# Building a Binder for an Acyltransferase, Swap by Swap

The target is an acyl-CoA N-acyltransferase from *Akkermansia glycaniphila*, possibly a single domain of it.

Target sequence: MPMDVCCEIRSVEEGKLRFLPLLLLADPCERMVSRYLDAGEVFVMECGGEAVCVAVVVRGEDGECELKNLAVAEPWQGRGCGSRMVRFLLDRFAPVAKAMLVGTADSGVPFYERFGFEYAFRVPGFFTENYPEPVVEEDGRLCVDMLYCRKVFGSGVPVV

Starting binder: MLDDFDYLTMFLKIALAAGGDRRKAAEKFSGLSEEERRRFVEAFARASKGYDPDLRRRFIEALRARDYERAADAALAILEEQREKR

The two are predicted to dock like this:
Amino acid sequence: MPMDVCCEIRSVEEGKLRFLPLLLLADPCERMVSRYLDAGEVFVMECGGEAVCVAVVVRGEDGECELKNLAVAEPWQGRGCGSRMVRFLLDRFAPVAKAMLVGTADSGVPFYERFGFEYAFRVPGFFTENYPEPVVEEDGRLCVDMLYCRKVFGSGVPVV
Amino acid sequence: MLDDFDYLTMFLKIALAAGGDRRKAAEKFSGLSEEERRRFVEAFARASKGYDPDLRRRFIEALRARDYERAADAALAILEEQREKR
Repeated sequence: MPMDVCCEIRSVEEGKLRFLPLLLLADPCERMVSRYLDAGEVFVMECGGEAVCVAVVVRGEDGECELKNLAVAEPWQGRGCGSRMVRFLLDRFAPVAKAMLVGTADSGVPFYERFGFEYAFRVPGFFTENYPEPVVEEDGRLCVDMLYCRKVFGSGVPVV
Repeated sequence: MLDDFDYLTMFLKIALAAGGDRRKAAEKFSGLSEEERRRFVEAFARASKGYDPDLRRRFIEALRARDYERAADAALAILEEQREKR
């Protein structure tokens, strides 16, 4: 069934830690999540009172922001929840930020490219050096490098 | 509580936000406090081993010397190399 009938996205003012189990699906290290959760703006998509998707955005330098975490609850995966959250975040931050960055595993780049993010740079060895356990993608591939993608907002840059 | 890779990504984000403008990148690096500059250099030196060794060395040497134009040149060259490796 379409989830958009019953689902709403809201900012989380207090009690961000209650979403930690969901956040760990996308970023499977509590130490790493704890680095950005307190300062982060947290958004939750709720359907029938149930949290189905969560995201964390951190404001950065020079009016840019970064999507630090995007997680969809396992029963809800594959139904467009992540896409709807990304569109919501882009609409929300476009008037107040110059750009949004996202760091992701190699396989995640095409997903963000659909929303106008463009690959910018690679951080070699990020996952293998910063995580105590191997981080693997759903297909079993080891996550090694983090790839950053960037979406520029609001300039009206001409499409030549 | 930034770690070494946080500082590495911060370096690249500064260069990226400058949009290829050497002067803008240099101004951003020159805006670091002395404590930030020292921590940045140390973190970069530890975390950047996966980048081209010559560009890595040039950035470290430039930033230690407070030669922000040379630091910006190295930063922008690293970004260009990263884009080409897509």

Everything that follows, structures and rankings alike, is computed rather than measured, so each gain, loss or tie is an estimate.

## The first loop and the helices behind it

The first variant makes two swaps in the starting design: D3A, in the loop before helix 1, and A17P, within helix 1. It ranks far worse, and the starting design stays the best design so far. Before the change, the binder's D3 forms a salt bridge with the target's R35, while A17 only grazes D62, E64 and R150. Afterwards the model finds no reliable placement for either residue. Proline tends to disrupt a helix, which may matter here, but D3A also removes a charge, and the two can't be separated.

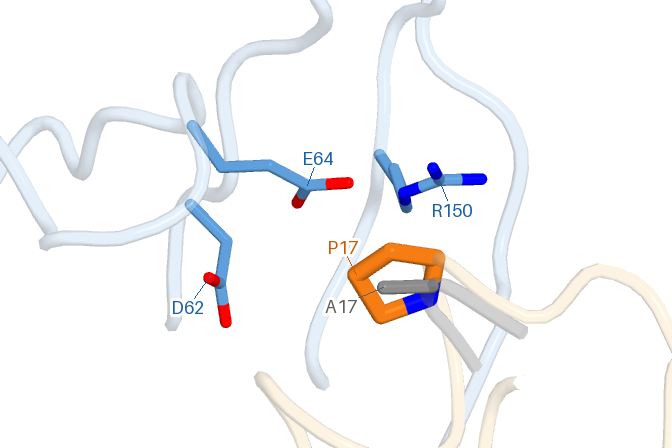
A17P in close-up, with the old side chain in gray, the new one in orange and the target's D62, E64 and R150 in blue. The close-ups each come from a single predicted structure, whose polar contacts are dashed; only those that persist from model to model count as bonds in the text.

Next come F5I in helix 1, Y51R in a loop and R83D in helix 5. This variant is predicted to bind far more weakly, so nothing carries forward. In the best design so far, the binder's F5 lies against the target's V123, G125, F126, E129 and N130. Y51 rests on P124 and hydrogen-bonds to the backbone of R122, and R83 sits lightly near Y119 and A120. The new model is too uncertain to show what replaces these contacts. Isoleucine is greasy but not aromatic, which may count against it, though three swaps share the result.

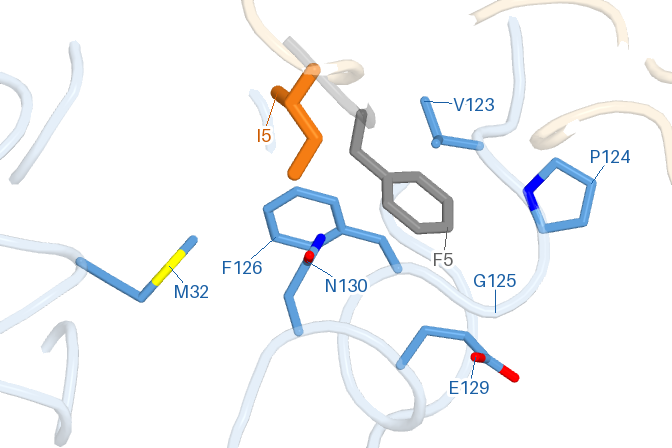
F5I, with the variant laid onto the earlier design's pose, near the target's M32, V123, P124, G125, F126, E129 and N130.

The third variant pairs K28Y in helix 2 with K85D in helix 5. It ranks worse. The binder's K28 starts in a salt bridge with the target's D62; Y28 has only a slight brush with E61. At the other site, K85 merely skims R122, whereas D85 gains a salt bridge and a backbone hydrogen bond to it. Opposite charges attract, so that gain makes sense, yet it doesn't rescue the ranking. Losing the K28 charge opposite D62 may be part of the cost, as may Y51's lost bond to R122.

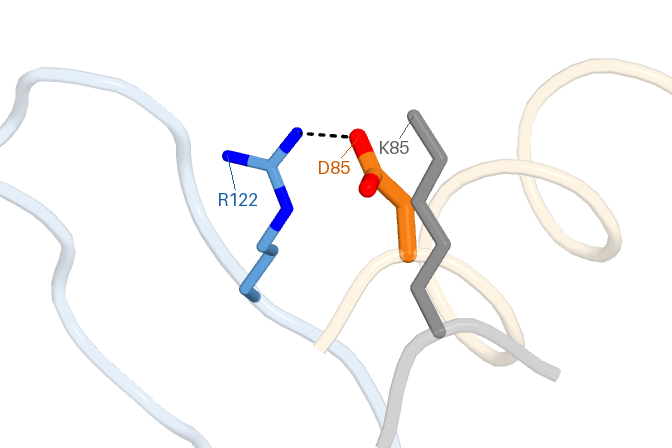
K85D beside the target's R122.

## Along helix 1

Now D3E and F5Y go in together, and the variant ranks about level with the best design so far, which is kept. E3 loses the salt bridge to the target's R35 and settles on nothing in particular. Y5 still covers V123, F126, E129 and N130, and adds a hydrogen bond to the backbone of P124. Tyrosine stays aromatic, which may be why position 5 tolerates it here.

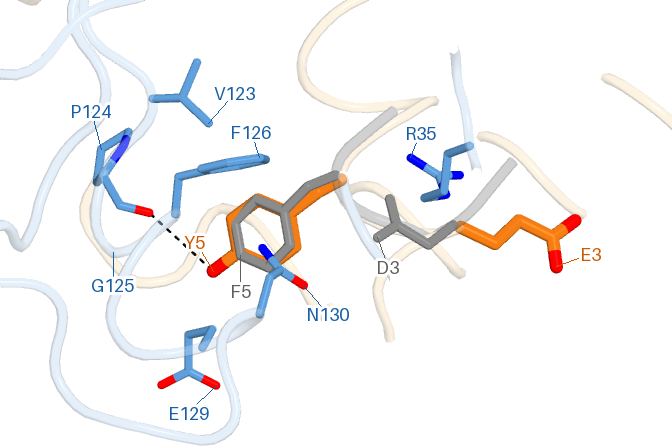
F5Y and D3E near the target's R35, V123, P124, G125, F126, E129 and N130.

M1G, at the chain's start, and L12Q, in helix 1, make up the next variant. It is predicted to bind more weakly. M1 has only a light touch on the target's R35, and G1 has none. Q12 keeps L12's contact with F121 and even gains a hydrogen bond to the backbone of R122. Q82 also picks up a bond to R122, while Y51 loses its own. More hydrogen bonds, then, but a lower ranking: perhaps a polar side chain suits the greasy face of F121 poorly.

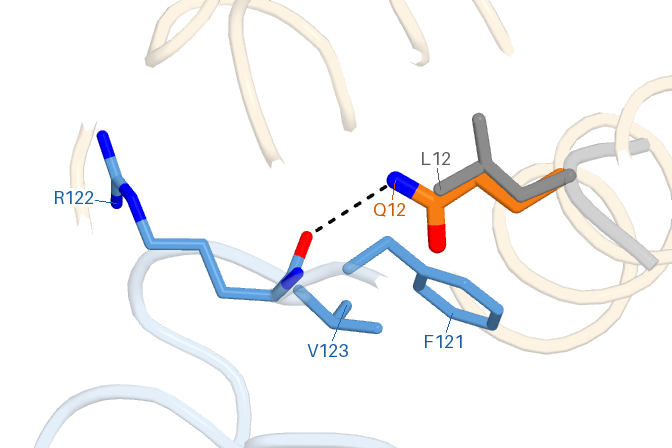
L12Q near the target's F121, R122 and V123.

F5Y returns, this time with A17S, and the variant ranks worse. Y5 again lies on the target's V123, F126, E129 and N130, but without the bond to P124's backbone. S17 still grazes D62 and E64 and no longer reaches R150. These are small differences, and they don't explain the drop. Since F5Y breaks even in other company, it can't simply take the blame.

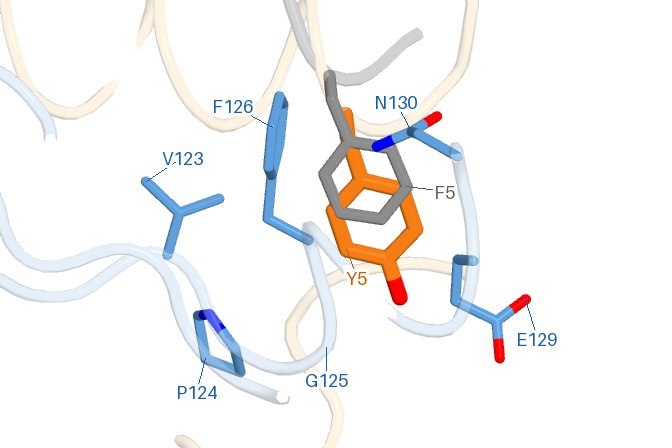
F5Y near the target's V123, P124, G125, F126, E129 and N130.

The next three swaps are T9I and A17Q in helix 1, and G31S in helix 2. This variant ranks better and becomes the best design so far, so all three carry forward. I9 keeps T9's contacts with the target's V123 and Y148. Q17 goes from a light touch to hydrogen bonds with D62 and E64. S31, like G31, meets nothing. K28 loses its salt bridge with D62, and K13 its contact with Y148. A polar side chain facing two acids is a plausible help, but no variant isolates it.

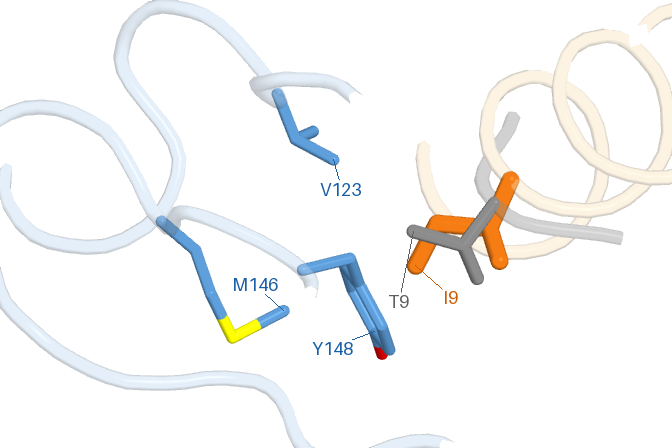
T9I near the target's V123, M146 and Y148.

On that new base come F5A, I9Y and Q17R, all in helix 1. The result ranks far worse. A5 keeps only the target's F126 out of F5's five partners. Y9 gains contacts with E66, L101 and F121, including a hydrogen bond to E66, and R17 forms salt bridges with D62 and E64. So two positions gain contacts while one is stripped. The likeliest reading is that alanine is too small to replace phenylalanine, though the swaps come as a set.

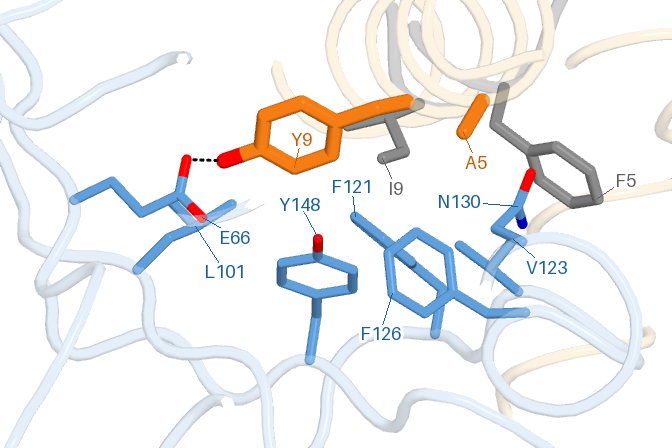
I9Y and F5A near the target's E66, L101, F121, V123, F126, N130 and Y148.

## Helix 5 and the chain ends

D3E appears again, now with Q82I in helix 5. The variant is predicted to bind far more weakly. E3 again lacks a lasting partner. Q82 had contacted the target's F121 and held Y119 through a backbone hydrogen bond; I82 has neither contact. The whole binder shifts, and F5 loses V123 and E129 while R86 loses V109. D3E broke even alongside F5Y, so suspicion leans toward Q82I, without proof.

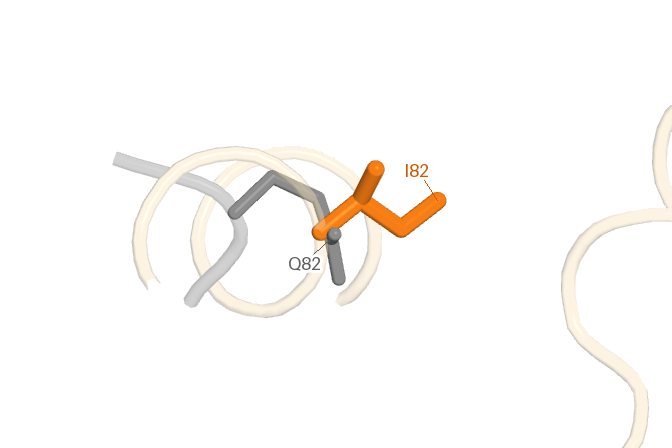
Q82I, with the old binder laid onto the new pose and no target residue close enough to be drawn.

Next are D3N in the first loop and L79P in helix 5. This one ranks worse. N3 trades the salt bridge with the target's R35 for a hydrogen bond to N130. P79 gives up L79's contact with F121 and only skims A120. Q17 also loses its bond to D62, although K28 regains its salt bridge there. Proline in a helix is again a reasonable suspect, but asparagine also gives up the charge that paired with R35.

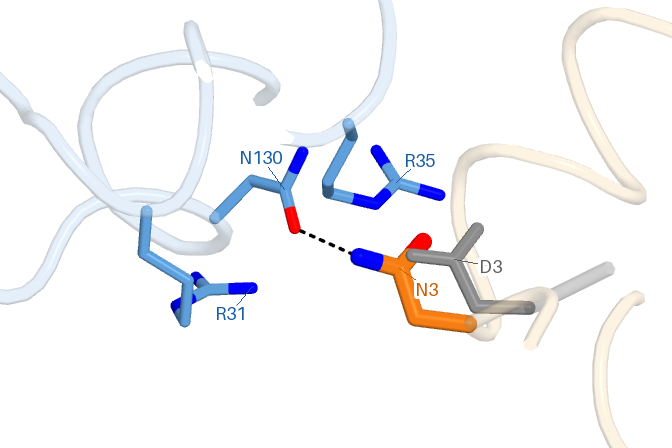
D3N near the target's R31, R35 and N130.

L12A in helix 1, Q82R in helix 5 and R86M at the chain's end arrive together. The variant ranks far worse. A12 still meets the target's F121, but with less greasy surface. R82 leans on Y119 without the backbone hydrogen bond Q82 made, and M86 drops V109, Y119 and L147 altogether. The pose moves as well, and L79 comes away from F121. With this much changing, no single swap can be held responsible.

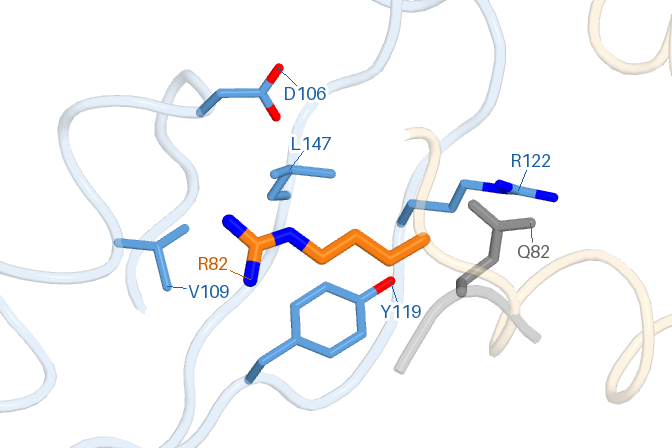
Q82R, with the old binder laid onto the new pose, near the target's D106, V109, Y119, R122 and L147.

## Helix 1 and its neighbors

L8K and L12F, both in helix 1, form the next variant. It ranks better, becoming the best design so far, and both swaps carry forward. K8 grazes the target's V123 much as L8 did. F12 keeps F121 and adds V123. A larger, aromatic side chain against these greasy residues is a sensible explanation, and it fits the poorer rankings of the variants with glutamine or alanine at 12. Still, L8K comes along, so the credit is shared.

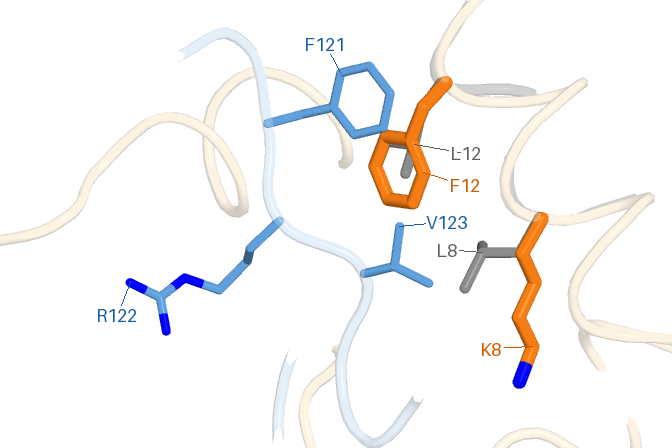
L12F and L8K near the target's F121, R122 and V123.

Then Y51R, in its loop, joins L79M in helix 5. The variant ranks worse. R51 lets go of the target's P124, and M79 loses F121, keeping a faint touch on A120. Elsewhere, D3 loses R35 even as L2 moves onto M32, R35 and N130, and Q82 loses its backbone bond to Y119 and its contact with R122. Methionine is as greasy a choice as leucine, so polarity isn't the issue at 79; the lost contact with F121 may be.

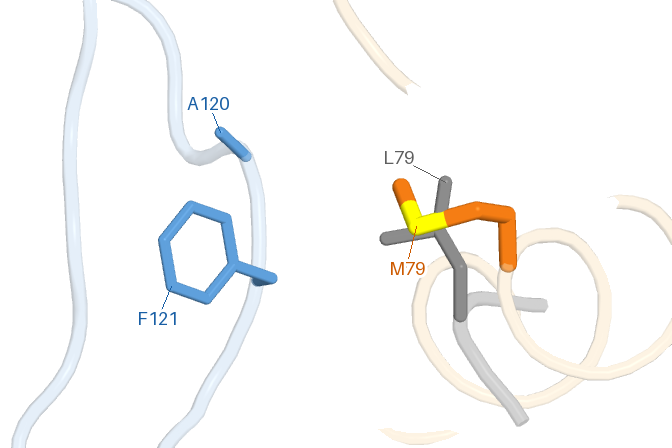
L79M near the target's A120 and F121.

Three tyrosines follow: I9Y and L16Y in helix 1, and K28Y in helix 2. The variant is predicted to bind far more weakly. Y9 hydrogen-bonds to the target's E66 and touches F121 and Y148, Y16 keeps A120, F121 and R150, and position 28 is idle before and after. K8 even gains a salt bridge with E129. Against that, Q17 loses its contact with E64, and Q82 its backbone bond to Y119. The contacts don't account for so large a drop.

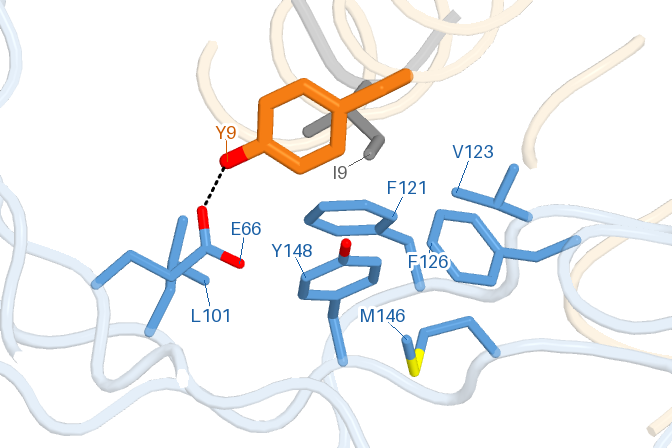
I9Y near the target's E66, L101, F121, V123, F126, M146 and Y148.

## The outer loops and helix 5

S48R in a loop and R58E in helix 4 come next. This variant ranks better, is now the best design so far, and passes on both swaps. Yet S48 gives up a hydrogen bond to the target's E129, R48 finds no settled partner, and position 58 touches nothing in either version. The contacts offer no explanation for the gain.

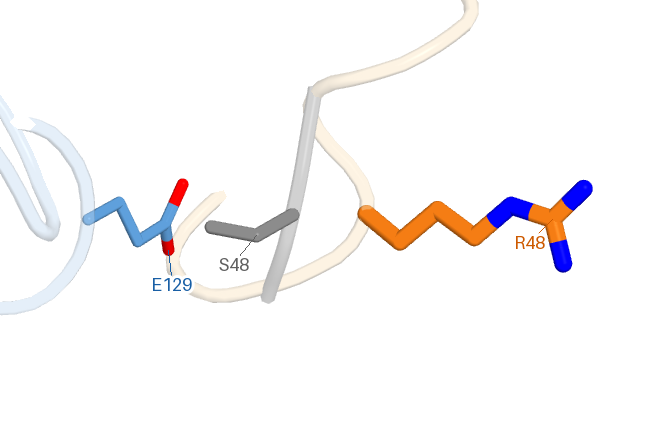
S48R near the target's E129.

Y51R comes back with Q82N and K85P, both in helix 5. The variant ranks far worse. R51 leaves the target's P124 and ends up near R122, where like charges should repel. N82 keeps the backbone bond to Y119 and makes another to R122's backbone, but loses Q82's side-chain bond to R122. P85 shifts from R122 to Y119. The new contacts that F12 and K49 make with P124 don't offset the loss.

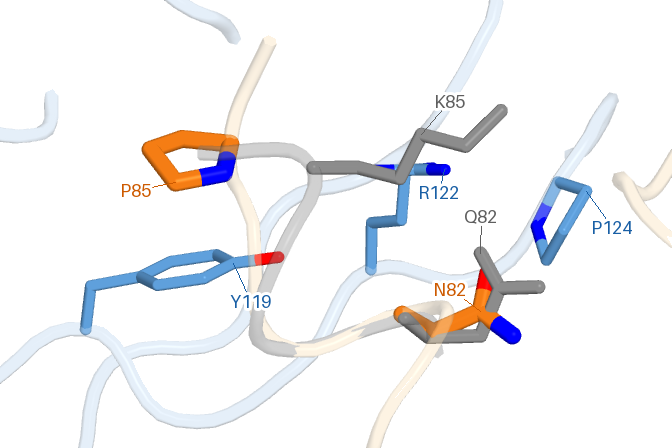
Q82N and K85P near the target's Y119, R122 and P124.

F5H in helix 1 and L79R in helix 5 go in as a pair. The variant is predicted to bind far more weakly. H5 touches the target's R35, F126 and N130 but leaves V123, G125 and E129. R79 swaps F121 for a hydrogen bond to A120's backbone. K8 gains a salt bridge with E129, while Q82 loses its contact with R122. Both swaps put more polar side chains where greasy ones sat, a likely but unseparated cause.

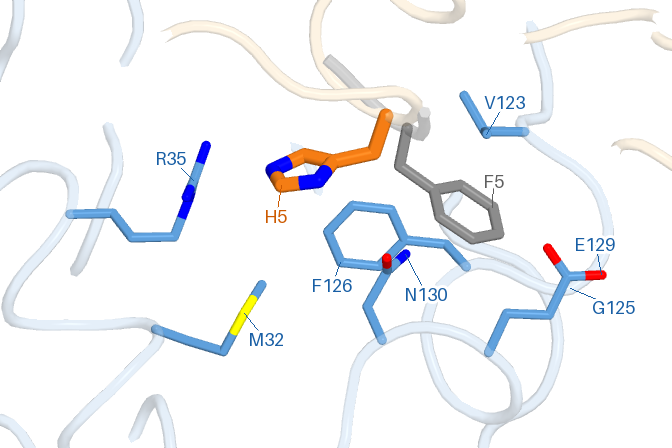
F5H near the target's M32, R35, V123, G125, F126, E129 and N130.

The overall best is therefore the design carrying T9I, A17Q, G31S, L8K, L12F, S48R and R58E, and it ranks far better than the start.

Final design: MLDDFDYKIMFFKIALQAGGDRRKAAEKFSSLSEEERRRFVEAFARARKGYDPDLRREFIEALRARDYERAADAALAILEEQREKR

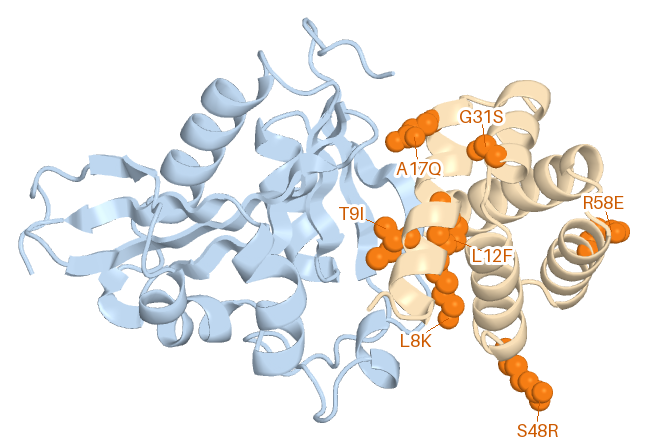
The whole final complex, with the target in pale blue, the binder in pale orange and the side chains that differ from the start as orange spheres.

## What this target wants from a binder

The predictions favor a greasy stripe along helix 1. Position 5 wants an aromatic side chain over the target's V123, F126 and N130: phenylalanine is kept, tyrosine gives mixed results, and variants with isoleucine, alanine or histidine all rank far worse. Position 12 favors phenylalanine against F121, and position 9 isoleucine beside Y148; tyrosine at 9 appears only in variants that fall far behind.

At the edge of that stripe, glutamine at 17 suits the acidic D62 and E64. In helix 5, leucine at 79 and glutamine at 82 are the safest choices, since every variant that changes either ranks lower. Tyrosine at 51 likewise looks better than arginine, which can bring a positive charge close to R122.

An acid at position 3 can pair with R35, but glutamate without that contact once breaks even, so the salt bridge may not be essential. Proline inside the helices is best avoided. Most of these lessons come from swaps made together, so they are leanings, not rules. Extra hydrogen bonds or salt bridges alone are a poor guide: several variants gain them and still rank worse.